The target was a ferrous iron transporter FeoA-like domain-containing protein from Phycisphaerae.

Target sequence: MTLTSPTIEAECIPLTQLEERERAVVHVTDLNDDEREALSAMGLHEDASFELCQQGQPCIIQVEATRLGLSSEITSRIMVRRGSVCN

Starting minibinder sequence: SKFSLKQIIEVSPKVQEILKKKDKDYEALLIFVLPPNPKSDDDLWSFIYRTKNGKLKLFELTVKEIKELLQ

Predicted structure:
Amino acid sequence: MTLTSPTIEAECIPLTQLEERERAVVHVTDLNDDEREALSAMGLHEDASFELCQQGQPCIIQVEATRLGLSSEITSRIMVRRGSVCN
Amino acid sequence: SKFSLKQIIEVSPKVQEILKKKDKDYEALLIFVLPPNPKSDDDLWSFIYRTKNGKLKLFELTVKEIKELLQ
Repeated sequence: MTLTSPTIEAECIPLTQLEERERAVVHVTDLNDDEREALSAMGLHEDASFELCQQGQPCIIQVEATRLGLSSEITSRIMVRRGSVCN
Repeated sequence: SKFSLKQIIEVSPKVQEILKKKDKDYEALLIFVLPPNPKSDDDLWSFIYRTKNGKLKLFELTVKEIKELLQ
């Protein structure tokens, strides 16, 4: 097999590593079903796109028209992919 | 637009203190949901918190009440 399939830009990072104003897509979470359902109702489902507004406690993100504040208990269990970074 | 990011962060510890007093089973505040474009003091901020037995509960304050907390 001569396939050179570098795992290109499958950069999966914790939400807590995003910088302000970065856009990202939710990749995977280690949240329980109730937490996942609550966030999904607010638009933060798997593959949802969002903007990091400000890191901190709470961490503030923007999902479409809605702003969410997330505790570190939540953000520490969310992995994301940077989605709109220029090459 | 009506609340700055700094004000939103300030709300967190104040609401946590309220929840600790109102719900003896309170454990942790997890999620804030802010109204996208508050037009009225009657619009609501929603807070989802966890109790000691792992149950999620909803707590709401009006924009008016939030403004009073921030004074």

All structures and binding outcomes described here were predicted by computer, and none was measured in an experiment.

The first round tested R50N, in the binder's second strand. R50 formed a salt bridge with E73 on a target helix and also lay near the target's positively charged R77. The change was predicted to weaken binding greatly, so the starting design remained the parent, the best design so far and the basis for the next change. N50 had no stable contact with the target. A short, neutral asparagine probably could neither reach E73 nor replace the attraction between opposite charges.

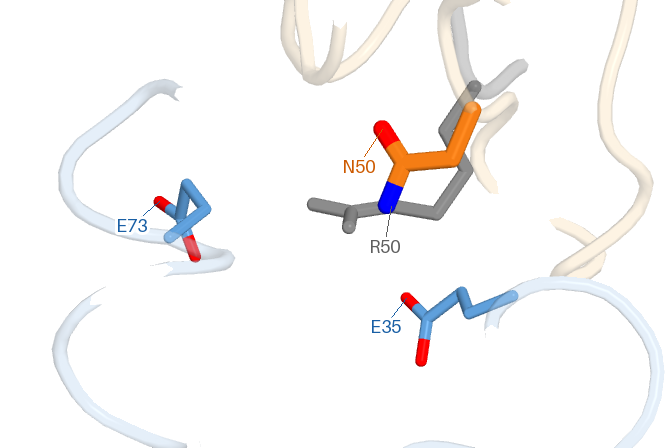
R50N, with the old side chain in gray, the new one in orange, and target residues E35 and E73 in blue. Here and below, any dashes link polar atoms that lie close in one sampled model; only those that persist from model to model count as bonds in the text.

Round two made the change I9R in the binder's first helix, where isoleucine rested against the target's Q54, P58 and I60. The variant ranked worse than the parent and was set aside. R9 lay against Q54 and hydrogen-bonded to it, but no longer engaged P58 or I60. A long, charged side chain may have been a poor match for this partly nonpolar surface.

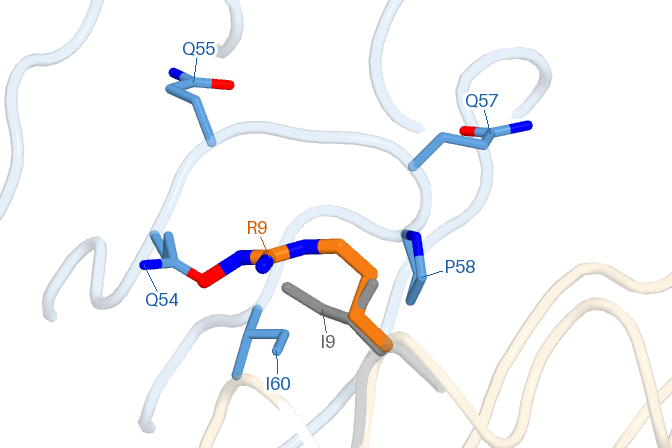
I9R beside target residues Q54, P58 and I60.

Next came L29H, in the binder's first strand, at a leucine that only grazed the target's S71. The predicted effect was strongly negative, and leucine stayed. H29 made a hydrogen bond to the target's E73, and the binder shifted position. Its L30 lost a backbone hydrogen bond with target S71, along with contacts to E73 and I74. Binder I31 took over the S71 bond and met I74, while binder F32 reached target A38. The new hydrogen bond apparently could not pay for disturbing the alignment of the strand.

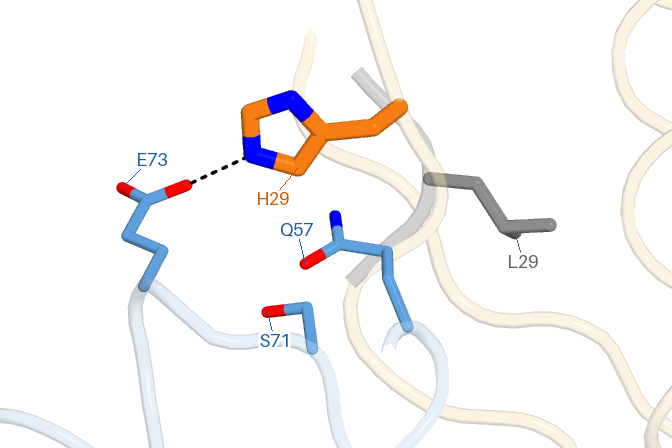
L29H near target residues Q57, S71 and E73, with the old binder superimposed on the new pose.

Further along that strand, V33G removed a side chain that sat against the target's M42 and L68. This variant ranked far better and became the parent. G33 made only glancing contact with target M42, R67 and L68, but the binder's I48 now settled against target A38. Valine may have crowded the interface, so that removing it let the neighboring strand approach. A side chain can touch the target and still be in the way.

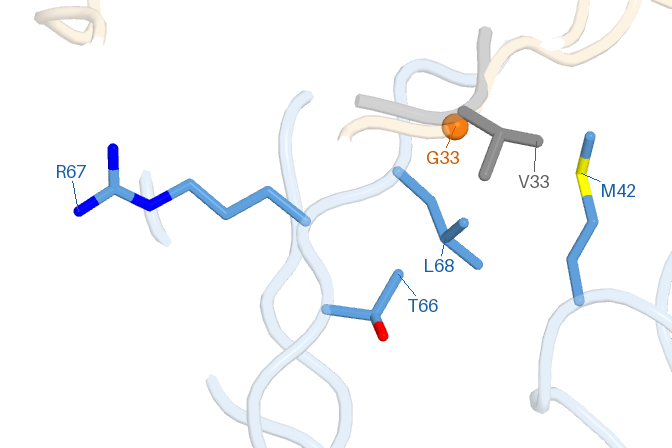
V33G with target residues M42, T66, R67 and L68.

With G33 in place, round five tried I8A in the binder's first helix, where I8 leaned on the target's I60. Predicted binding weakened sharply, and the change was dropped. A8 kept no consistent contact with the target. Its lone methyl group was probably too small to cover the nonpolar surface of I60.

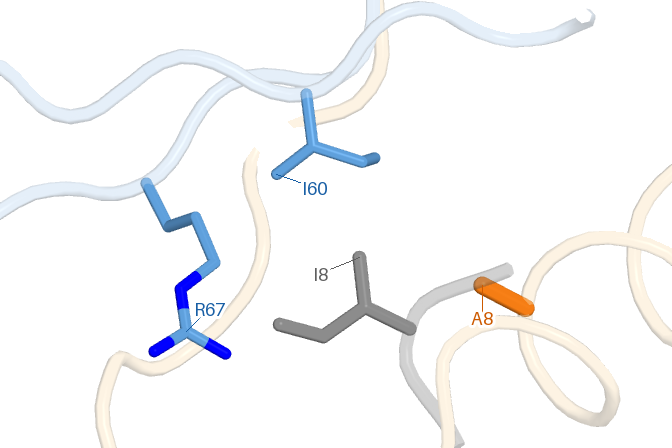
I8A next to target residues I60 and R67.

I9A made the same substitution one position along, at a binder isoleucine that touched target Q54 and I60 in this parent. The variant ranked about level with the parent, which was retained. A9 merely brushed the target's Q54, P58 and I60, suggesting that the contacts of I9 contributed much less than those of I8.

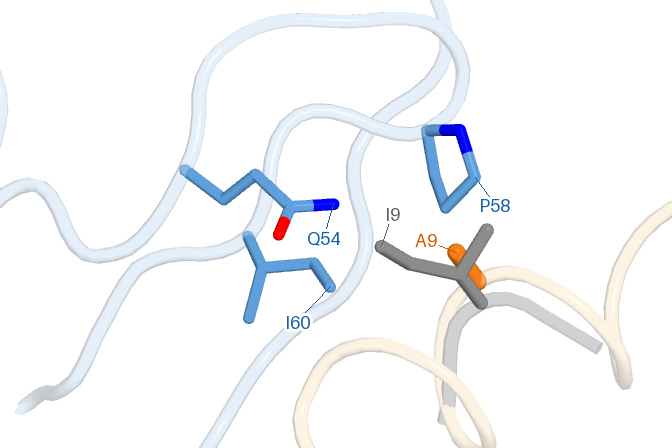
I9A and target residues Q54, P58 and I60.

Round seven introduced I31Y in the binder's first strand. I31 sat in a hydrophobic patch formed by the target's L39, M42 and L70. The predicted effect was negative, and the parent stood. Y31 kept those contacts, added target A38 and I74, and hydrogen-bonded to the backbone of E35 and L39. Elsewhere, binder L34 lost its packing against target R67. The cost of burying and accommodating a polar hydroxyl may have outweighed the added contacts.

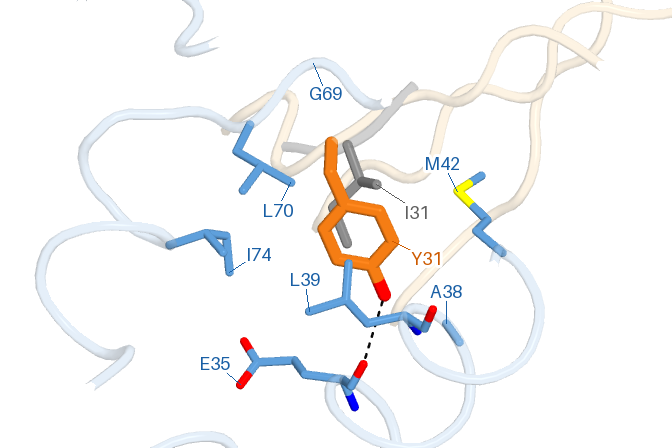
I31Y among target residues E35, A38, L39, M42, L70 and I74.

I9Q returned to the binder isoleucine beside target Q54 and I60. Predicted binding was essentially unchanged, and the change was not adopted. Q9 hydrogen-bonded to Q54 and gave up the contact with I60, much as arginine had. Since both glutamine and alanine were tolerated, arginine's penalty more likely came from its charge or length than from lost packing, although it was tested on an earlier parent.

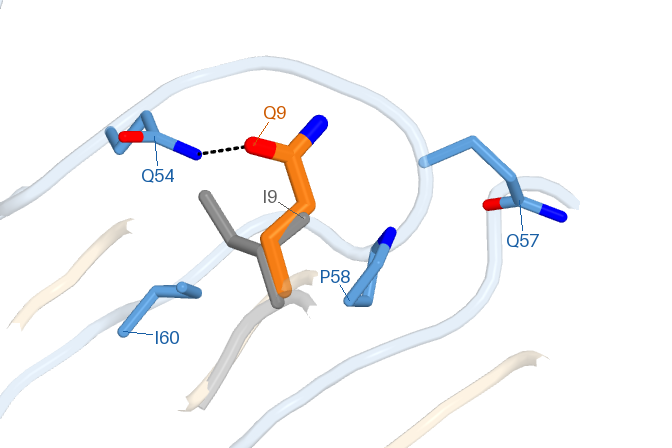
I9Q alongside target residues Q54, Q57, P58 and I60.

In round nine, R50L replaced the binder arginine that paired with target E73. The variant ranked far worse and was discarded. L50 found no lasting partner on the target. A nonpolar side chain had now fared as poorly as a polar, neutral one, pointing to the missing salt bridge as the shared cause.

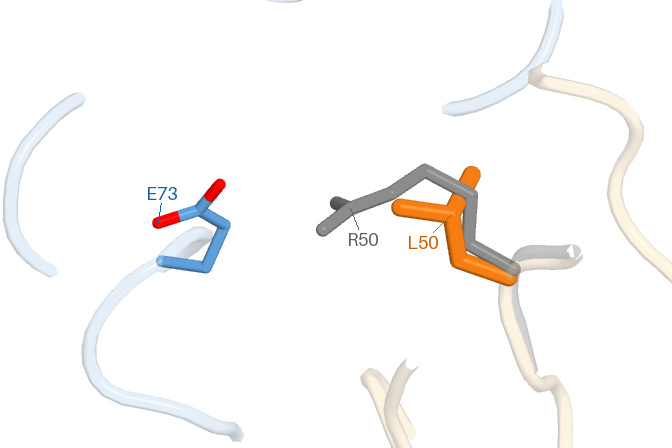
R50L with target residue E73.

L29N revisited the binder's first strand, where leucine made only marginal contact with target S71. The change was predicted to weaken binding substantially, so L29 was kept. N29 had the same faint contact, and the interface contacts therefore did not explain the result. Because histidine had also been costly, one possibility is that leucine helped support the binder's own fold.

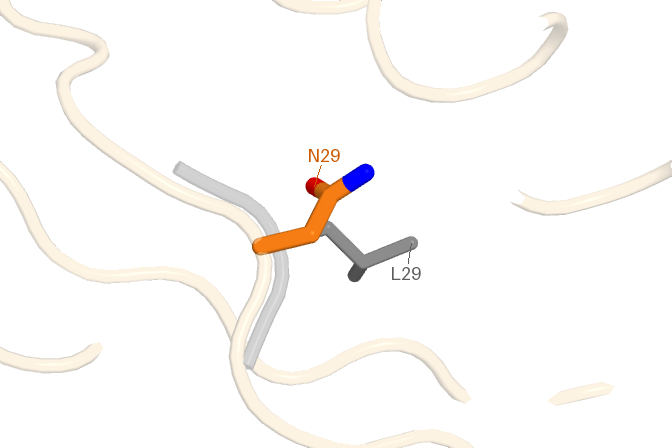
L29N on the binder, with no target residue close enough to be drawn.

Round eleven tested I48E in the binder's second strand, where isoleucine lay against the target's A38 and M42. The predicted effect was large and negative, leaving the parent in place. The variant could not be positioned reliably on the target, so no contacts could be assigned to E48. A plausible reason is that glutamate would have had to shed water against a nonpolar surface, with no opposite charge to compensate.

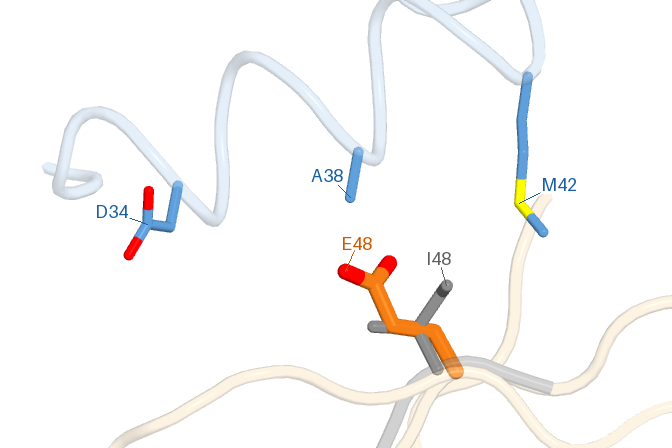
I48E superimposed on the parent's pose, with target residues D34, A38 and M42.

F32Y added a hydroxyl to a ring in the binder's first strand. F32 contacted target P58 and G69 and shared a backbone hydrogen bond with G69. The predicted effect was roughly neutral, and phenylalanine stayed. Y32 preserved all of these interactions, and binder S46 gained contact with target M42. However, binder L30 lost a hydrogen bond to target S71, and binder L34 lost both its backbone bond and its packing with target R67. These differences seemed either to balance or to matter little.

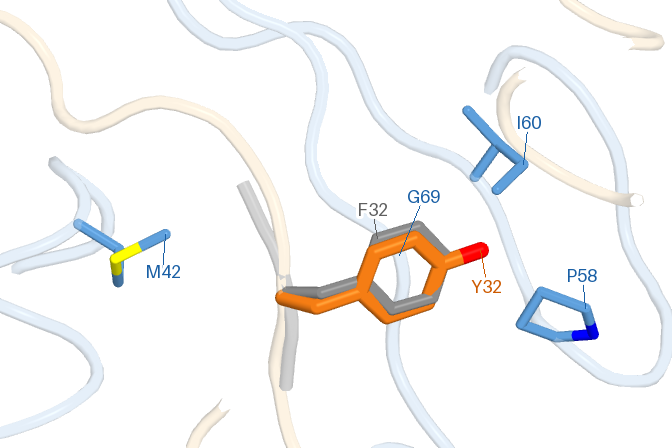
F32Y near target residues M42, P58, I60 and G69.

The next change, I31V, shortened the binder side chain facing target L39, M42 and L70. It ranked about the same as the parent and was not carried forward. V31 still reached all three residues, which probably explains why losing one carbon made so little difference.

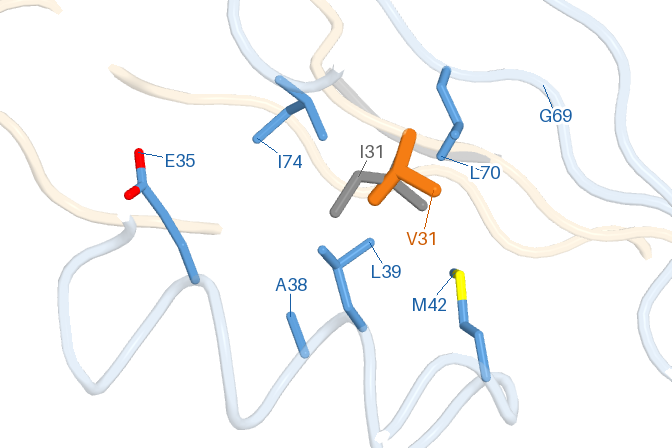
I31V with nearby target residues, including L39, M42 and L70.

Round fourteen tried R50T, again at the binder's salt bridge to target E73. Binding was predicted to be much weaker, and arginine was retained. Like asparagine and leucine, threonine made no persistent target contact. These replacements differed in shape and polarity, but all lacked arginine's reach and positive charge, the features this position most likely depended on.

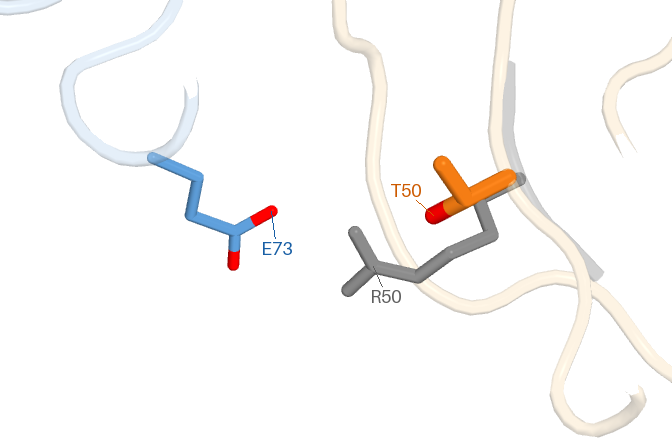
R50T opposite target residue E73.

S46V altered a serine in the binder's second strand that only skimmed target M42. There was no appreciable change in predicted binding, and the parent was kept. V46 made fuller contact with M42, while binder I9 lost its contact with target Q54. The added nonpolar contact may have been worth little, or may have been offset elsewhere.

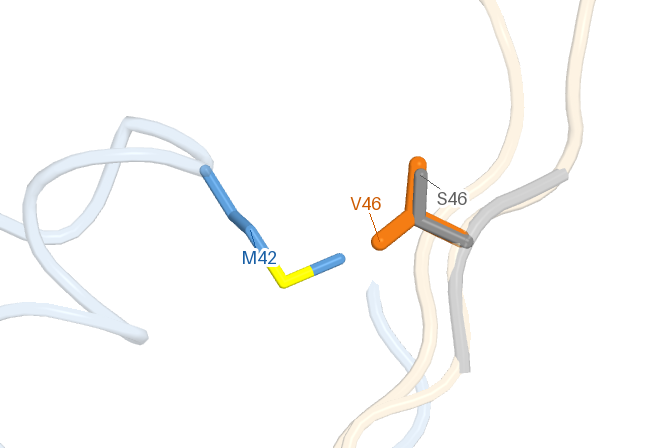
S46V beside target residue M42.

In round sixteen, I31F placed an aromatic ring where the binder's isoleucine met target L39, M42 and L70. The change was predicted to strengthen binding, and the variant became the parent. F31 held those contacts and extended to target A38 and I74. Tyrosine had reached the same residues yet ranked worse, which implicated its hydroxyl. The patch seemed to accept a smaller nonpolar side chain such as valine, but to favor a ring that filled it without bringing a polar group.

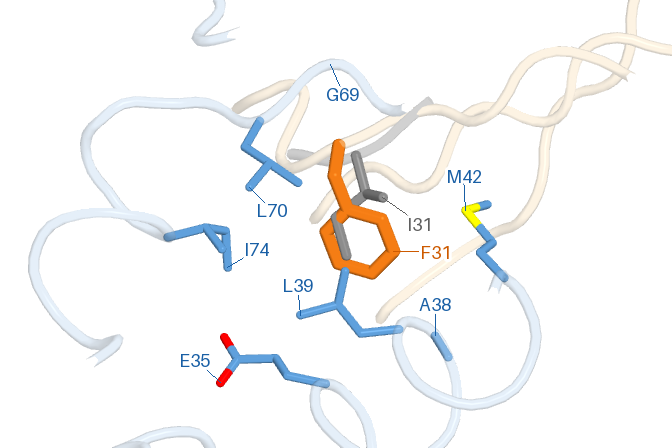
I31F surrounded by target residues A38, L39, M42, L70 and I74.

On the parent carrying F31 and G33, L56G removed a side chain in the binder's third strand that rested on target D34 and E35. The variant ranked worse and was not kept. G56 had no sustained contact with the target. Leucine had probably covered the nonpolar portions of those acidic residues, and glycine may also have made the strand more flexible.

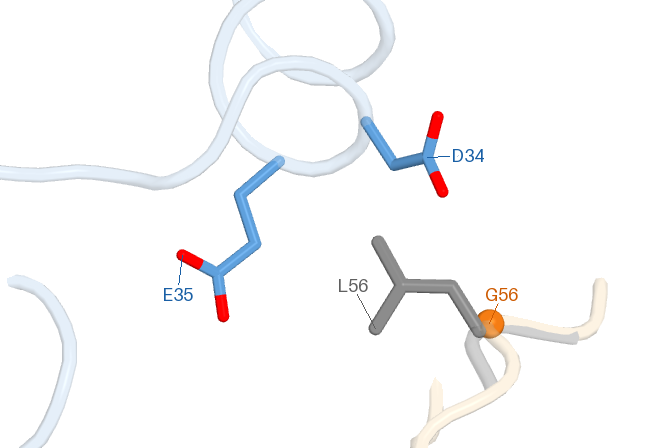
L56G next to target residues D34 and E35.

The best design overall was I31F/V33G, which ranked far better than the starting design and had a confidently predicted interface.

Final sequence: SKFSLKQIIEVSPKVQEILKKKDKDYEALLFFGLPPNPKSDDDLWSFIYRTKNGKLKLFELTVKEIKELLQ

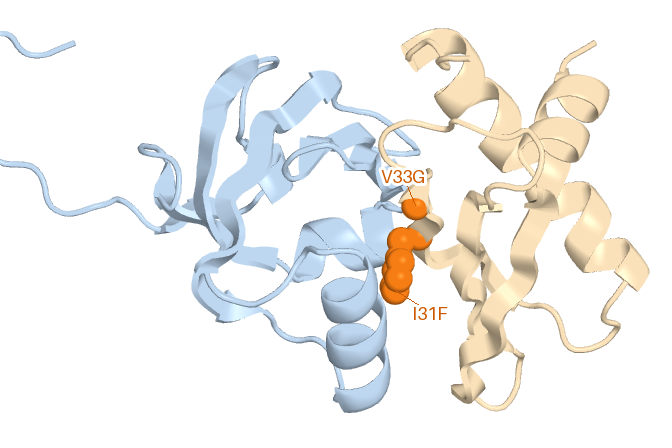
The whole final complex, with the target in pale blue, the binder in pale orange and the I31F/V33G changes as orange spheres.

For this target, the predictions favor a binder strand that pairs with the target's backbone, with binder L30, F32 and L34 hydrogen-bonded to target S71, G69 and R67, respectively. Along that strand, they favor a large, nonpolar ring at position 31 to fill the patch around target L39, M42 and L70, and glycine over valine at position 33. Position 32 accepts either phenylalanine or tyrosine.

Around the strand, the predictions favor hydrophobic binder side chains: I8 against target I60, I48 against target A38 and M42, and L56 against target D34 and E35. They also strongly favor keeping binder R50, which pairs with target E73, and binder L29, despite its minimal contact. Binder positions 9 and 46 are more permissive, with alanine or glutamine tolerated at 9 and valine at 46.

The binder changes to avoid, by these predictions, are neutral replacements at 50, polar ones at 29, glutamate at 48, arginine at 9, tyrosine at 31, and cutting back the side chain at 8 or 56. An extra hydrogen bond alone is a poor reason to keep a change here, since none of the new side chains that made one improved predicted binding.